Substitutions in an antibody Fv directed at the CREB-binding protein bromodomain

The Fv covered a surface of helices and connecting loops on the bromodomain of human CREB-binding protein, where exposed aromatic and aliphatic side chains lay among acidic and basic ones. All structures and outcomes here were computed by a structure prediction model, not measured, and real binding may differ.

Target sequence: FKPEELRQALMPTLEALYRQDPESLPFRQPVDPQLLGIPDYFDIVKNPMDLSTIKRKLDTGQYQEPWQYVDDVWLMFNNAWLYNRKTSRVYKFCSKLAEVFEQEIDPV

Starting Fv: VH: QVQLVQSGAEVKKPGASVKVSCKAFGYISRHSDMHWVRQAPGQGLEWVGWINLYNGNTRYAQKFQGRVTMTRDTSISTAYMELSRLRSDDTAVYYCARLVFIGRPKYKIYWGQGTMVTVSS VL: DIQMTQSPSSVSASVGDRVTIACQASQSIRFILNWYQQRPGKAPQLLIYKADDLQSGVPSRFSGSGSGTDFTLTINSLQPEDFATYYCQQTSRSPYTFGGGTKLEIK

Modelled complex:
Amino acid sequence: FKPEELRQALMPTLEALYRQDPESLPFRQPVDPQLLGIPDYFDIVKNPMDLSTIKRKLDTGQYQEPWQYVDDVWLMFNNAWLYNRKTSRVYKFCSKLAEVFEQEIDPV
Amino acid sequence: QVQLVQSGAEVKKPGASVKVSCKAFGYISRHSDMHWVRQAPGQGLEWVGWINLYNGNTRYAQKFQGRVTMTRDTSISTAYMELSRLRSDDTAVYYCARLVFIGRPKYKIYWGQGTMVTVSS
Amino acid sequence: DIQMTQSPSSVSASVGDRVTIACQASQSIRFILNWYQQRPGKAPQLLIYKADDLQSGVPSRFSGSGSGTDFTLTINSLQPEDFATYYCQQTSRSPYTFGGGTKLEIK
């Protein structure tokens, strides 16, 4: 796959996630444990991922195959489900984003 | 189904080194870590350390710092734990363990079968 | 290091009994606690993560509770396959320490 072909095919699925308000807001930037007051974050989440990082990778041709992009999106979701309690806002927002992503990625 | 298969039992003399392998079979995300846990005969579980299988970063329990090295070879889906300057109280079963996401939002922790390391003069 | 203290160290019970196992952390680990079951000669298996989340495939007779420093594992209506050793583990902060274990024996 060529980077521009991947970007054209996959970017709409990423944009669908960005459009979710308020659900995408905790995911638009890398988690900063010091700023958020969550010092145990990197002991639990060893491979951080977020929407801005995925966007940059897509924009700069860092994905060679579509499944690499899908793996990063699921990494972001699984990190949030792992770190947060089922009752938290971020967990529920993650579940909403995952539903949106599944609907958007199937045609691609 | 994920399976972790460890190398066979080892008998070592004090002062020697041992290297235990842990090979992964089945689908496994490259974004998870591998933990090493040991259990002396009749004793509880003791965390040794972990390695990030994606970037190779490691963290070890303080009591093993300077004696343990964890590595991985992603081309053969294998992680390694090497323990040097062995003592008789290093006699234990050594387990590898890995968190694997199996669904949304489900995960499991898979364990190897264990490797018995016996240190005796 | 965060020390994990498990009690009791052993318990004798009958099939059908209700058993509660306690785990105490030396400092707050919020809810970042796992419970494991280990049968003789086998590797441990995860039962509960994040204090109260049941692992997929684990029977509903197992439950966990607690936060901060005090946690419990409860087994309702013991079955023959439940006689094993149980460990808690914190993964809030390295080193990821285990409790000393609780051996559940048949009466």

Binder residues are marked HC (heavy chain) or LC (light chain), and unmarked residues belong to the target. Numbering is sequential along each chain. Each design was made from, and compared with, the best so far, called the template.

The first design was HC Tyr54Ser + HC Leu99Met + HC Arg104Trp. The tyrosine had grazed Asn47, while in CDR-H3 the leucine touched Leu82 and the arginine lay across Trp74 and Trp81, pairing with Glu102. Predicted binding was reduced. The serine hydrogen-bonded to Asn47 and the tryptophan kept both aromatic contacts, but the Glu102 salt bridge disappeared and the methionine scarcely reached Leu82. No single substitution could be blamed.

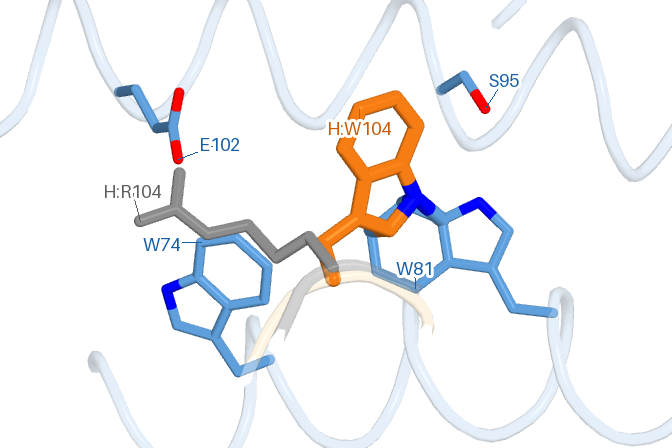
HC Arg104Trp with Trp74, Trp81, Ser95 and Glu102, showing the old side chain in gray, the new in orange and target residues in blue. Throughout, dashed lines are the polar contacts of just the one model drawn; the text goes by what most predictions agree on, which may be fewer bonds.

HC Asn55His altered a CDR-H2 residue with no consistent target contact. This design was expected to be a weaker binder. The histidine hydrogen-bonded to Asn47, but HC His31 lost its hold on that residue, suggesting that the new contact displaced existing ones.

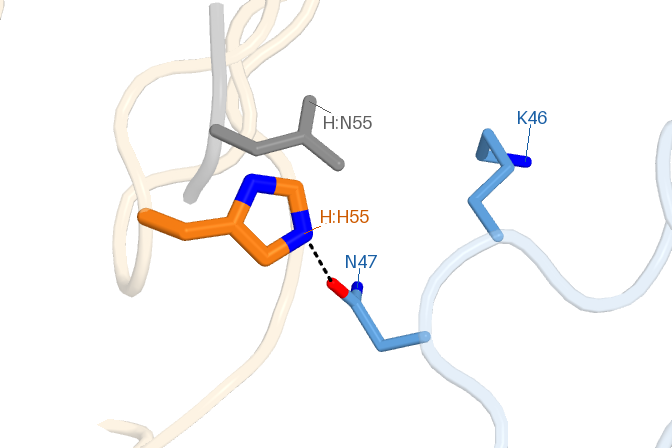
HC Asn55His beside Lys46 and Asn47.

HC Asn52Gln + HC Arg104Lys replaced a CDR-H2 asparagine bonded to Asn47 and the Lys46 backbone, along with the arginine on Trp74, Trp81 and Glu102. Predicted binding fell. The lysine preserved the arginine's contacts, whereas the glutamine lost the Asn47 bond, and the salt bridge from HC Asp33 to Lys46 broke. The longer amide may have fitted poorly.

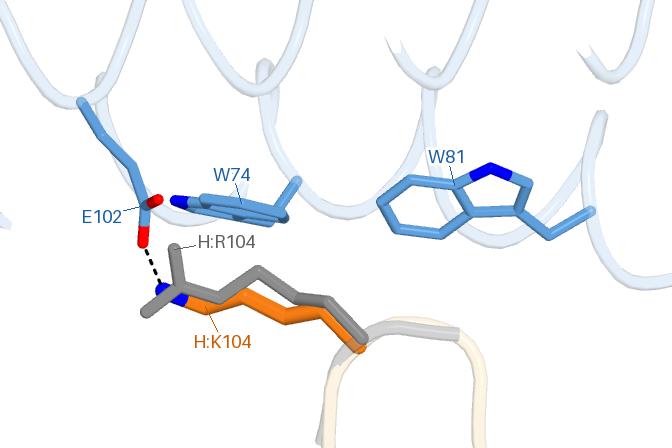
HC Arg104Lys with Trp74, Trp81 and Glu102.

In HC His31Gln + HC Asn52Gln + LC Phe31Gln, the original histidine touched Asn47 and Leu75, the asparagine Lys46 and Asn47, and the phenylalanine Arg85. A weaker binder was predicted. HC Gln31 reached Asp71 and Asp72, and LC Gln31 stayed on Arg85, but the Fv shifted, losing the Lys46 backbone bond and the salt bridge from HC Arg59 to Asp43. The gains apparently did not offset this rearrangement.

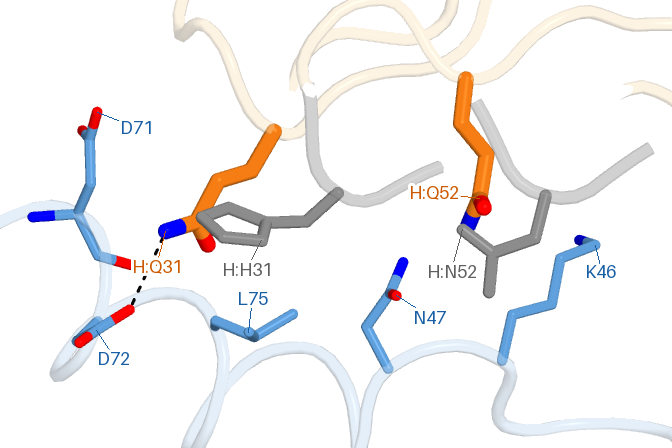
HC His31Gln + HC Asn52Gln among Lys46, Asn47, Asp71, Asp72 and Leu75.

HC His31Arg + HC Phe101Tyr + LC Arg30His changed the same histidine, a CDR-H3 ring resting on Asn78 and Leu82, and a CDR-L1 arginine bonded to Asp40 and Tyr83. Predicted binding was greatly reduced. The Fv could not be placed reliably, so no contacts were available to explain why.

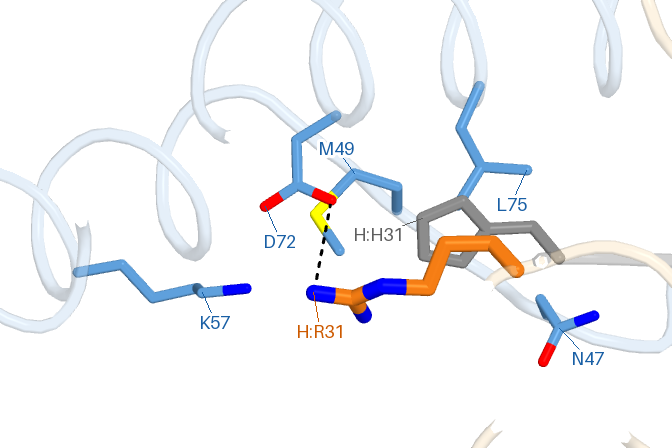
HC His31Arg with Asn47, Asp72 and Leu75.

HC Phe101Thr + LC Asp52Trp replaced the ring on Asn78 and Leu82 and a CDR-L2 carboxylate paired with Arg85. The result was expected to bind more weakly. The threonine touched only Asn78, and the tryptophan lay against Arg85 without complementing its charge. Either loss could have contributed.

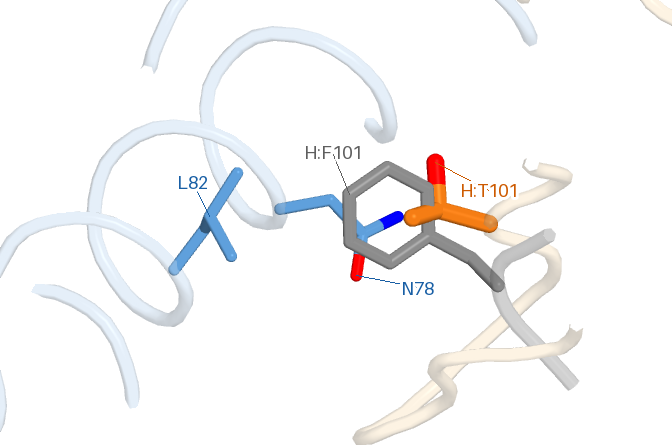
HC Phe101Thr beside Asn78 and Leu82.

HC Ser32Asp + HC Arg104Pro + HC Pro105Gly involved a serine near Asn47 and the CDR-H3 pair covering Trp74, Trp81, Tyr91 and Glu102. Predicted binding was essentially unchanged, and the template was kept. The aspartate found no steady partner, the new proline met Trp81, and the glycine made little contact. Salt bridges to Glu102 and Lys46 were lost, so they seemed dispensable or compensated in this setting.

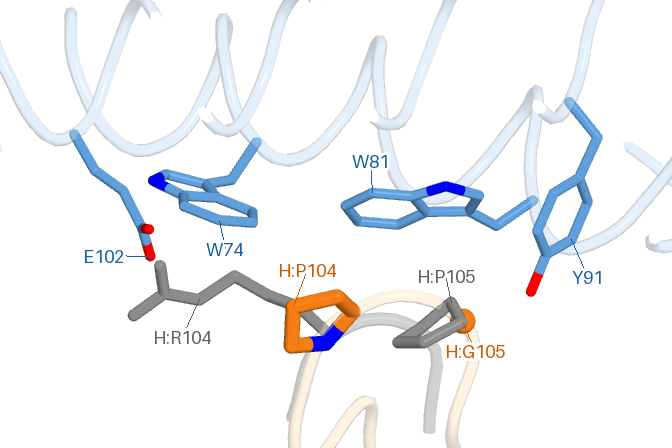
HC Arg104Pro + HC Pro105Gly with Trp74, Trp81, Tyr91 and Glu102.

HC Trp50Asp + HC Pro105Leu + LC Ala51Glu replaced a tryptophan against Lys46, the proline on Trp81 and Tyr91, and an alanine without a partner. Predicted binding declined. The aspartate paired with Lys46, the glutamate paired with Arg85, and the leucine kept the proline's contacts. Salt bridges carry a cost in shed water and may not have repaid the lost aromatic packing.

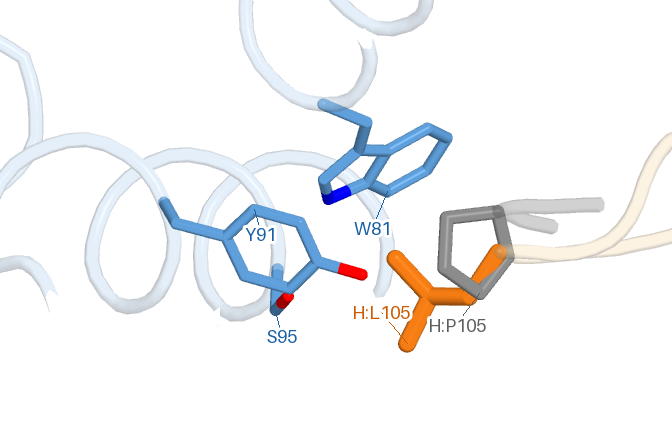
HC Pro105Leu near Trp81, Tyr91 and Ser95.

HC Arg104Pro + HC Pro105Gly + HC Tyr107Leu revisited the pair on the aromatic patch and also changed a tyrosine lying against Leu82. Predicted binding improved, and this design became the template. The proline rested on both Trp74 and Trp81, the glycine backbone hydrogen-bonded to Asn78, and the leucine only brushed Leu82. A rigid proline beside a flexible glycine may have seated the loop better, although the pair's earlier neutral result implied that the accompanying substitution mattered.

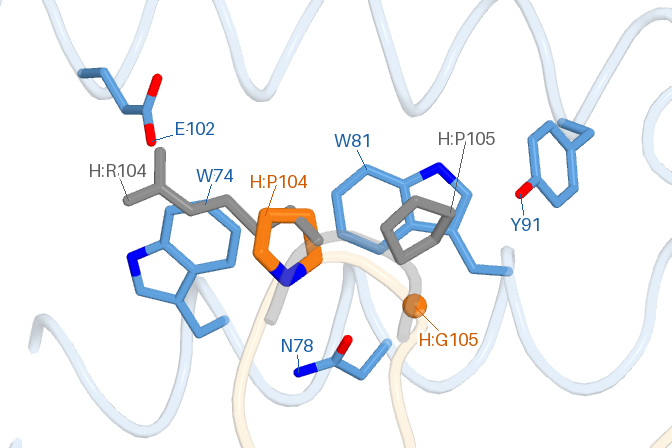
HC Arg104Pro + HC Pro105Gly with Trp74, Asn78, Trp81, Tyr91 and Glu102.

In HC Arg30Thr + LC Ser92Arg + LC Tyr96Trp, the old arginine touched Gln68. In CDR-L3, the serine skimmed Asp40, Asp43 and Ile44, and the tyrosine met Lys46 and bonded to the Asp43 backbone. The design was expected to be a weaker binder. LC Arg92 gained a salt bridge to Asp40, but the threonine and tryptophan made little or no contact. Losing the tyrosine hydroxyl was one plausible cost.

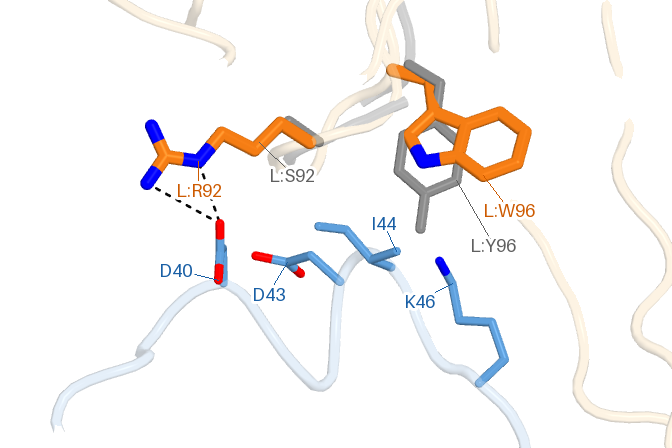
LC Ser92Arg + LC Tyr96Trp with Asp40, Asp43, Ile44 and Lys46.

LC Ile32Met + LC Ser92Val changed a CDR-L1 isoleucine on Ile44 and the same loosely engaged serine. A stronger binder was predicted, and both substitutions were carried forward. The methionine stayed on Ile44 while the valine settled against Asp40, suggesting that these nonpolar side chains together filled the space more closely.

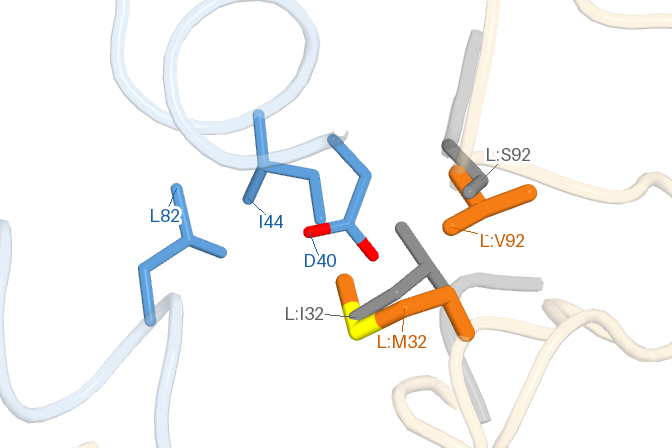
LC Ile32Met + LC Ser92Val with Asp40, Ile44 and Leu82.

HC His31Tyr + HC Asn52Thr + LC Met32Ile altered the histidine on Leu75, the asparagine bonded to Lys46 and Asn47, and the methionine on Ile44. Predicted binding was reduced. The tyrosine added hydrogen bonds to Asn47 and Asp72, and the isoleucine still met Ile44. The threonine, however, was probably too short to make the asparagine's bonds, and the Lys46 salt bridge also went.

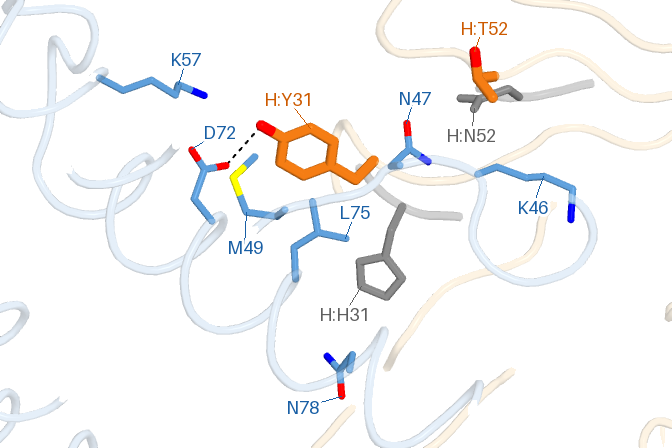
HC His31Tyr + HC Asn52Thr among Lys46, Asn47, Asp72 and Leu75.

LC Arg30Lys exchanged the arginine that paired with Asp40 and leaned on Tyr83. Predicted binding stayed about level, and the template retained arginine. The lysine kept the salt bridge and hydrogen-bonded to Tyr83, so either positive side chain appeared adequate.

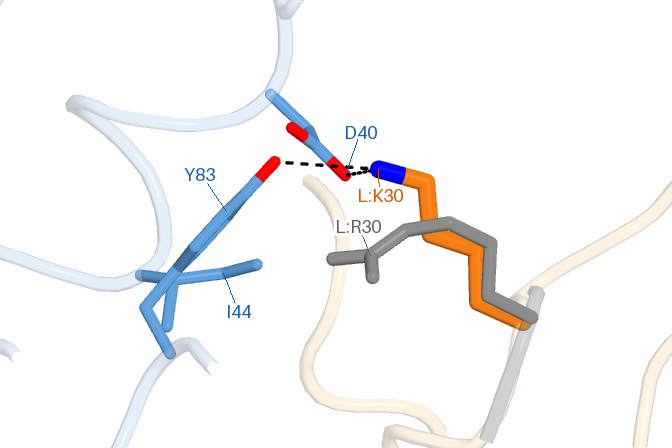
LC Arg30Lys beside Asp40, Ile44 and Tyr83.

HC Phe101Ser + LC Lys50Asp + LC Tyr96Gln replaced the ring on Asn78 and Leu82, a CDR-L2 lysine bonded to the backbone of Trp81, Leu82 and Asn84, and the tyrosine bonded to Asp43. A much weaker binder was expected, and no dependable complex emerged. Backbone carbonyls at a helix end suit a positive charge, so aspartate may have been repelled, though its effect was not isolated.

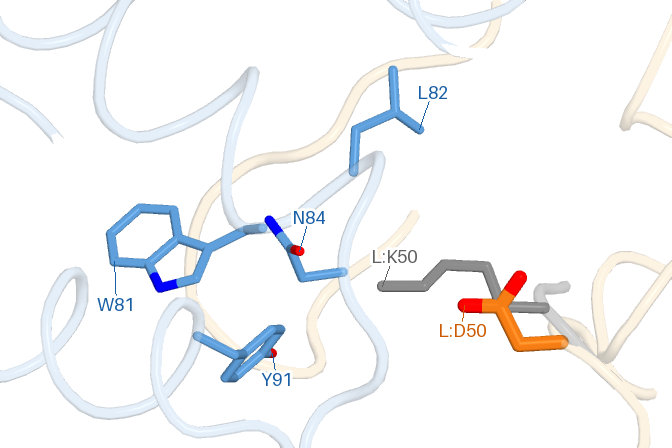
LC Lys50Asp with Trp81, Leu82, Asn84 and Tyr91.

HC Asp33Pro + LC Met32Ile changed the CDR-H1 aspartate paired with Lys46 and the methionine on Ile44. Predicted binding dropped sharply. Both new residues touched the same partners, but the salt bridge was gone. Because earlier templates had accommodated the isoleucine, the likelier cause was the proline, which removes the charge and constrains the backbone.

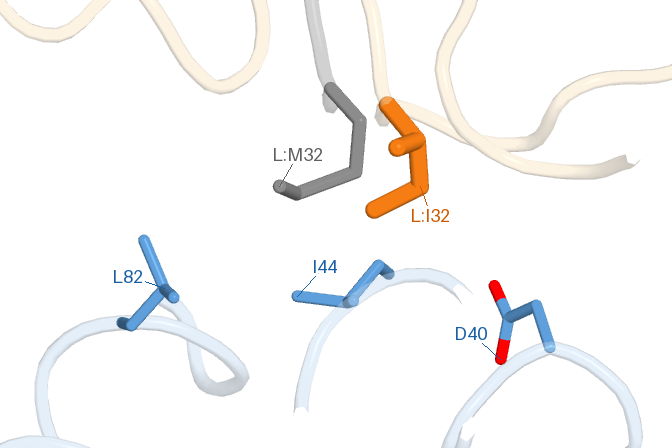
LC Met32Ile with Asp40, Ile44 and Leu82.

HC Phe101Ser, on its own, replaced the ring covering Asn78 and Leu82. This design was expected to bind less strongly. The serine hydrogen-bonded to Asn78 but missed Leu82, as threonine had, suggesting that a small polar group could not replace the hydrophobic contact.

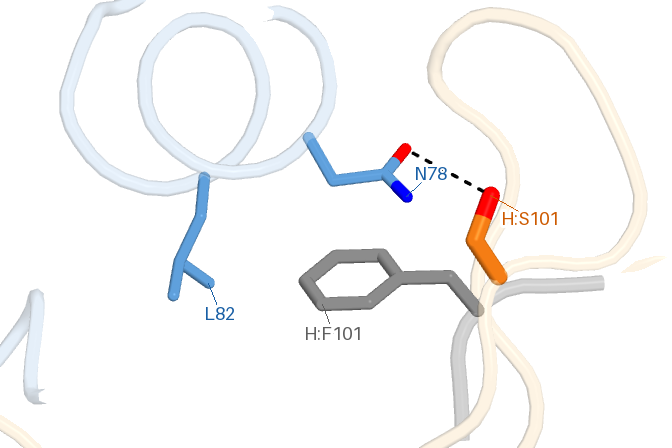
HC Phe101Ser beside Asn78 and Leu82.

HC Asp33Glu lengthened the acidic side chain paired with Lys46. Predicted binding was improved, and the substitution entered the template. The glutamate kept the salt bridge, and HC Gly105 regained its backbone bond to Asn78. The extra reach may have eased the pairing, although the similar contacts left the reason uncertain.

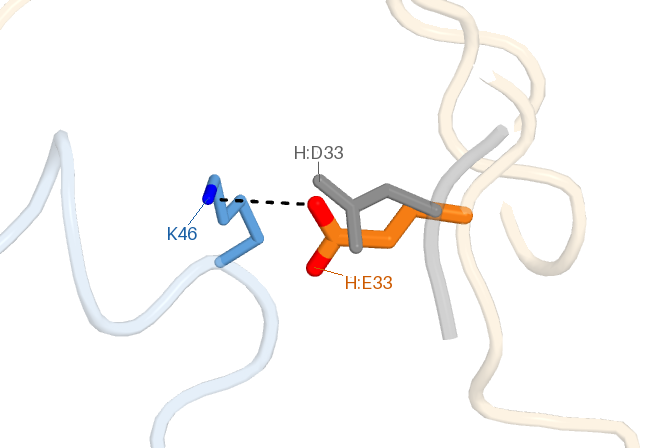
HC Asp33Glu beside Lys46.

This design was the best overall and was expected to be a far stronger binder than the starting Fv, with a confidently modelled interface. It carried HC Asp33Glu + HC Arg104Pro + HC Pro105Gly + HC Tyr107Leu + LC Ile32Met + LC Ser92Val.

Final Fv: VH: QVQLVQSGAEVKKPGASVKVSCKAFGYISRHSEMHWVRQAPGQGLEWVGWINLYNGNTRYAQKFQGRVTMTRDTSISTAYMELSRLRSDDTAVYYCARLVFIGPGKLKIYWGQGTMVTVSS VL: DIQMTQSPSSVSASVGDRVTIACQASQSIRFMLNWYQQRPGKAPQLLIYKADDLQSGVPSRFSGSGSGTDFTLTINSLQPEDFATYYCQQTVRSPYTFGGGTKLEIK

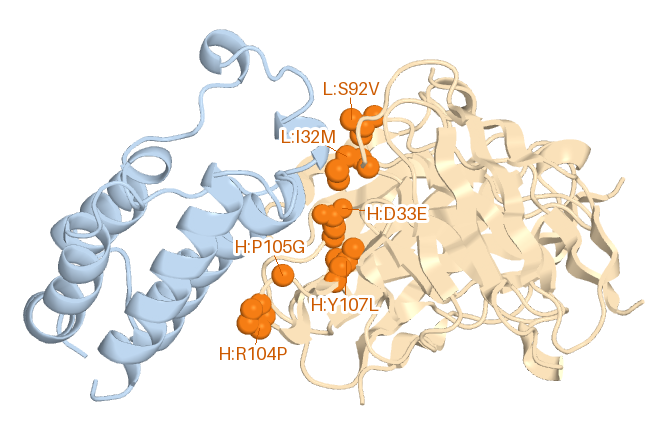
The whole final complex, with the target in pale blue, the binder in pale orange and side chains that differ from the start as orange spheres.

Around Lys46 and Asn47, the predictions favored an acid at HC 33, preferably glutamate, supported by HC Trp50 and HC Asn52. On the helical patch of Trp74, Asn78, Trp81 and Leu82, they favored a hydrophobic ring at HC 101 and the combination of HC Pro104, HC Gly105 and HC Leu107. The preferred light chain offered a positive charge at LC 30 for Asp40, the nonpolar pair LC Met32 and LC Val92 near Ile44 and Asp40, and LC Lys50 and LC Tyr96 for hydrogen bonds to the target backbone.

The predictions disfavored small polar residues at HC 101 and histidine at HC 55. On evidence from combined substitutions only, they also argued against proline at HC 33, an acid at LC 50, and replacing HC His31 or HC Asn52. An added hydrogen bond or salt bridge often failed to improve predicted binding when established contacts were given up with it.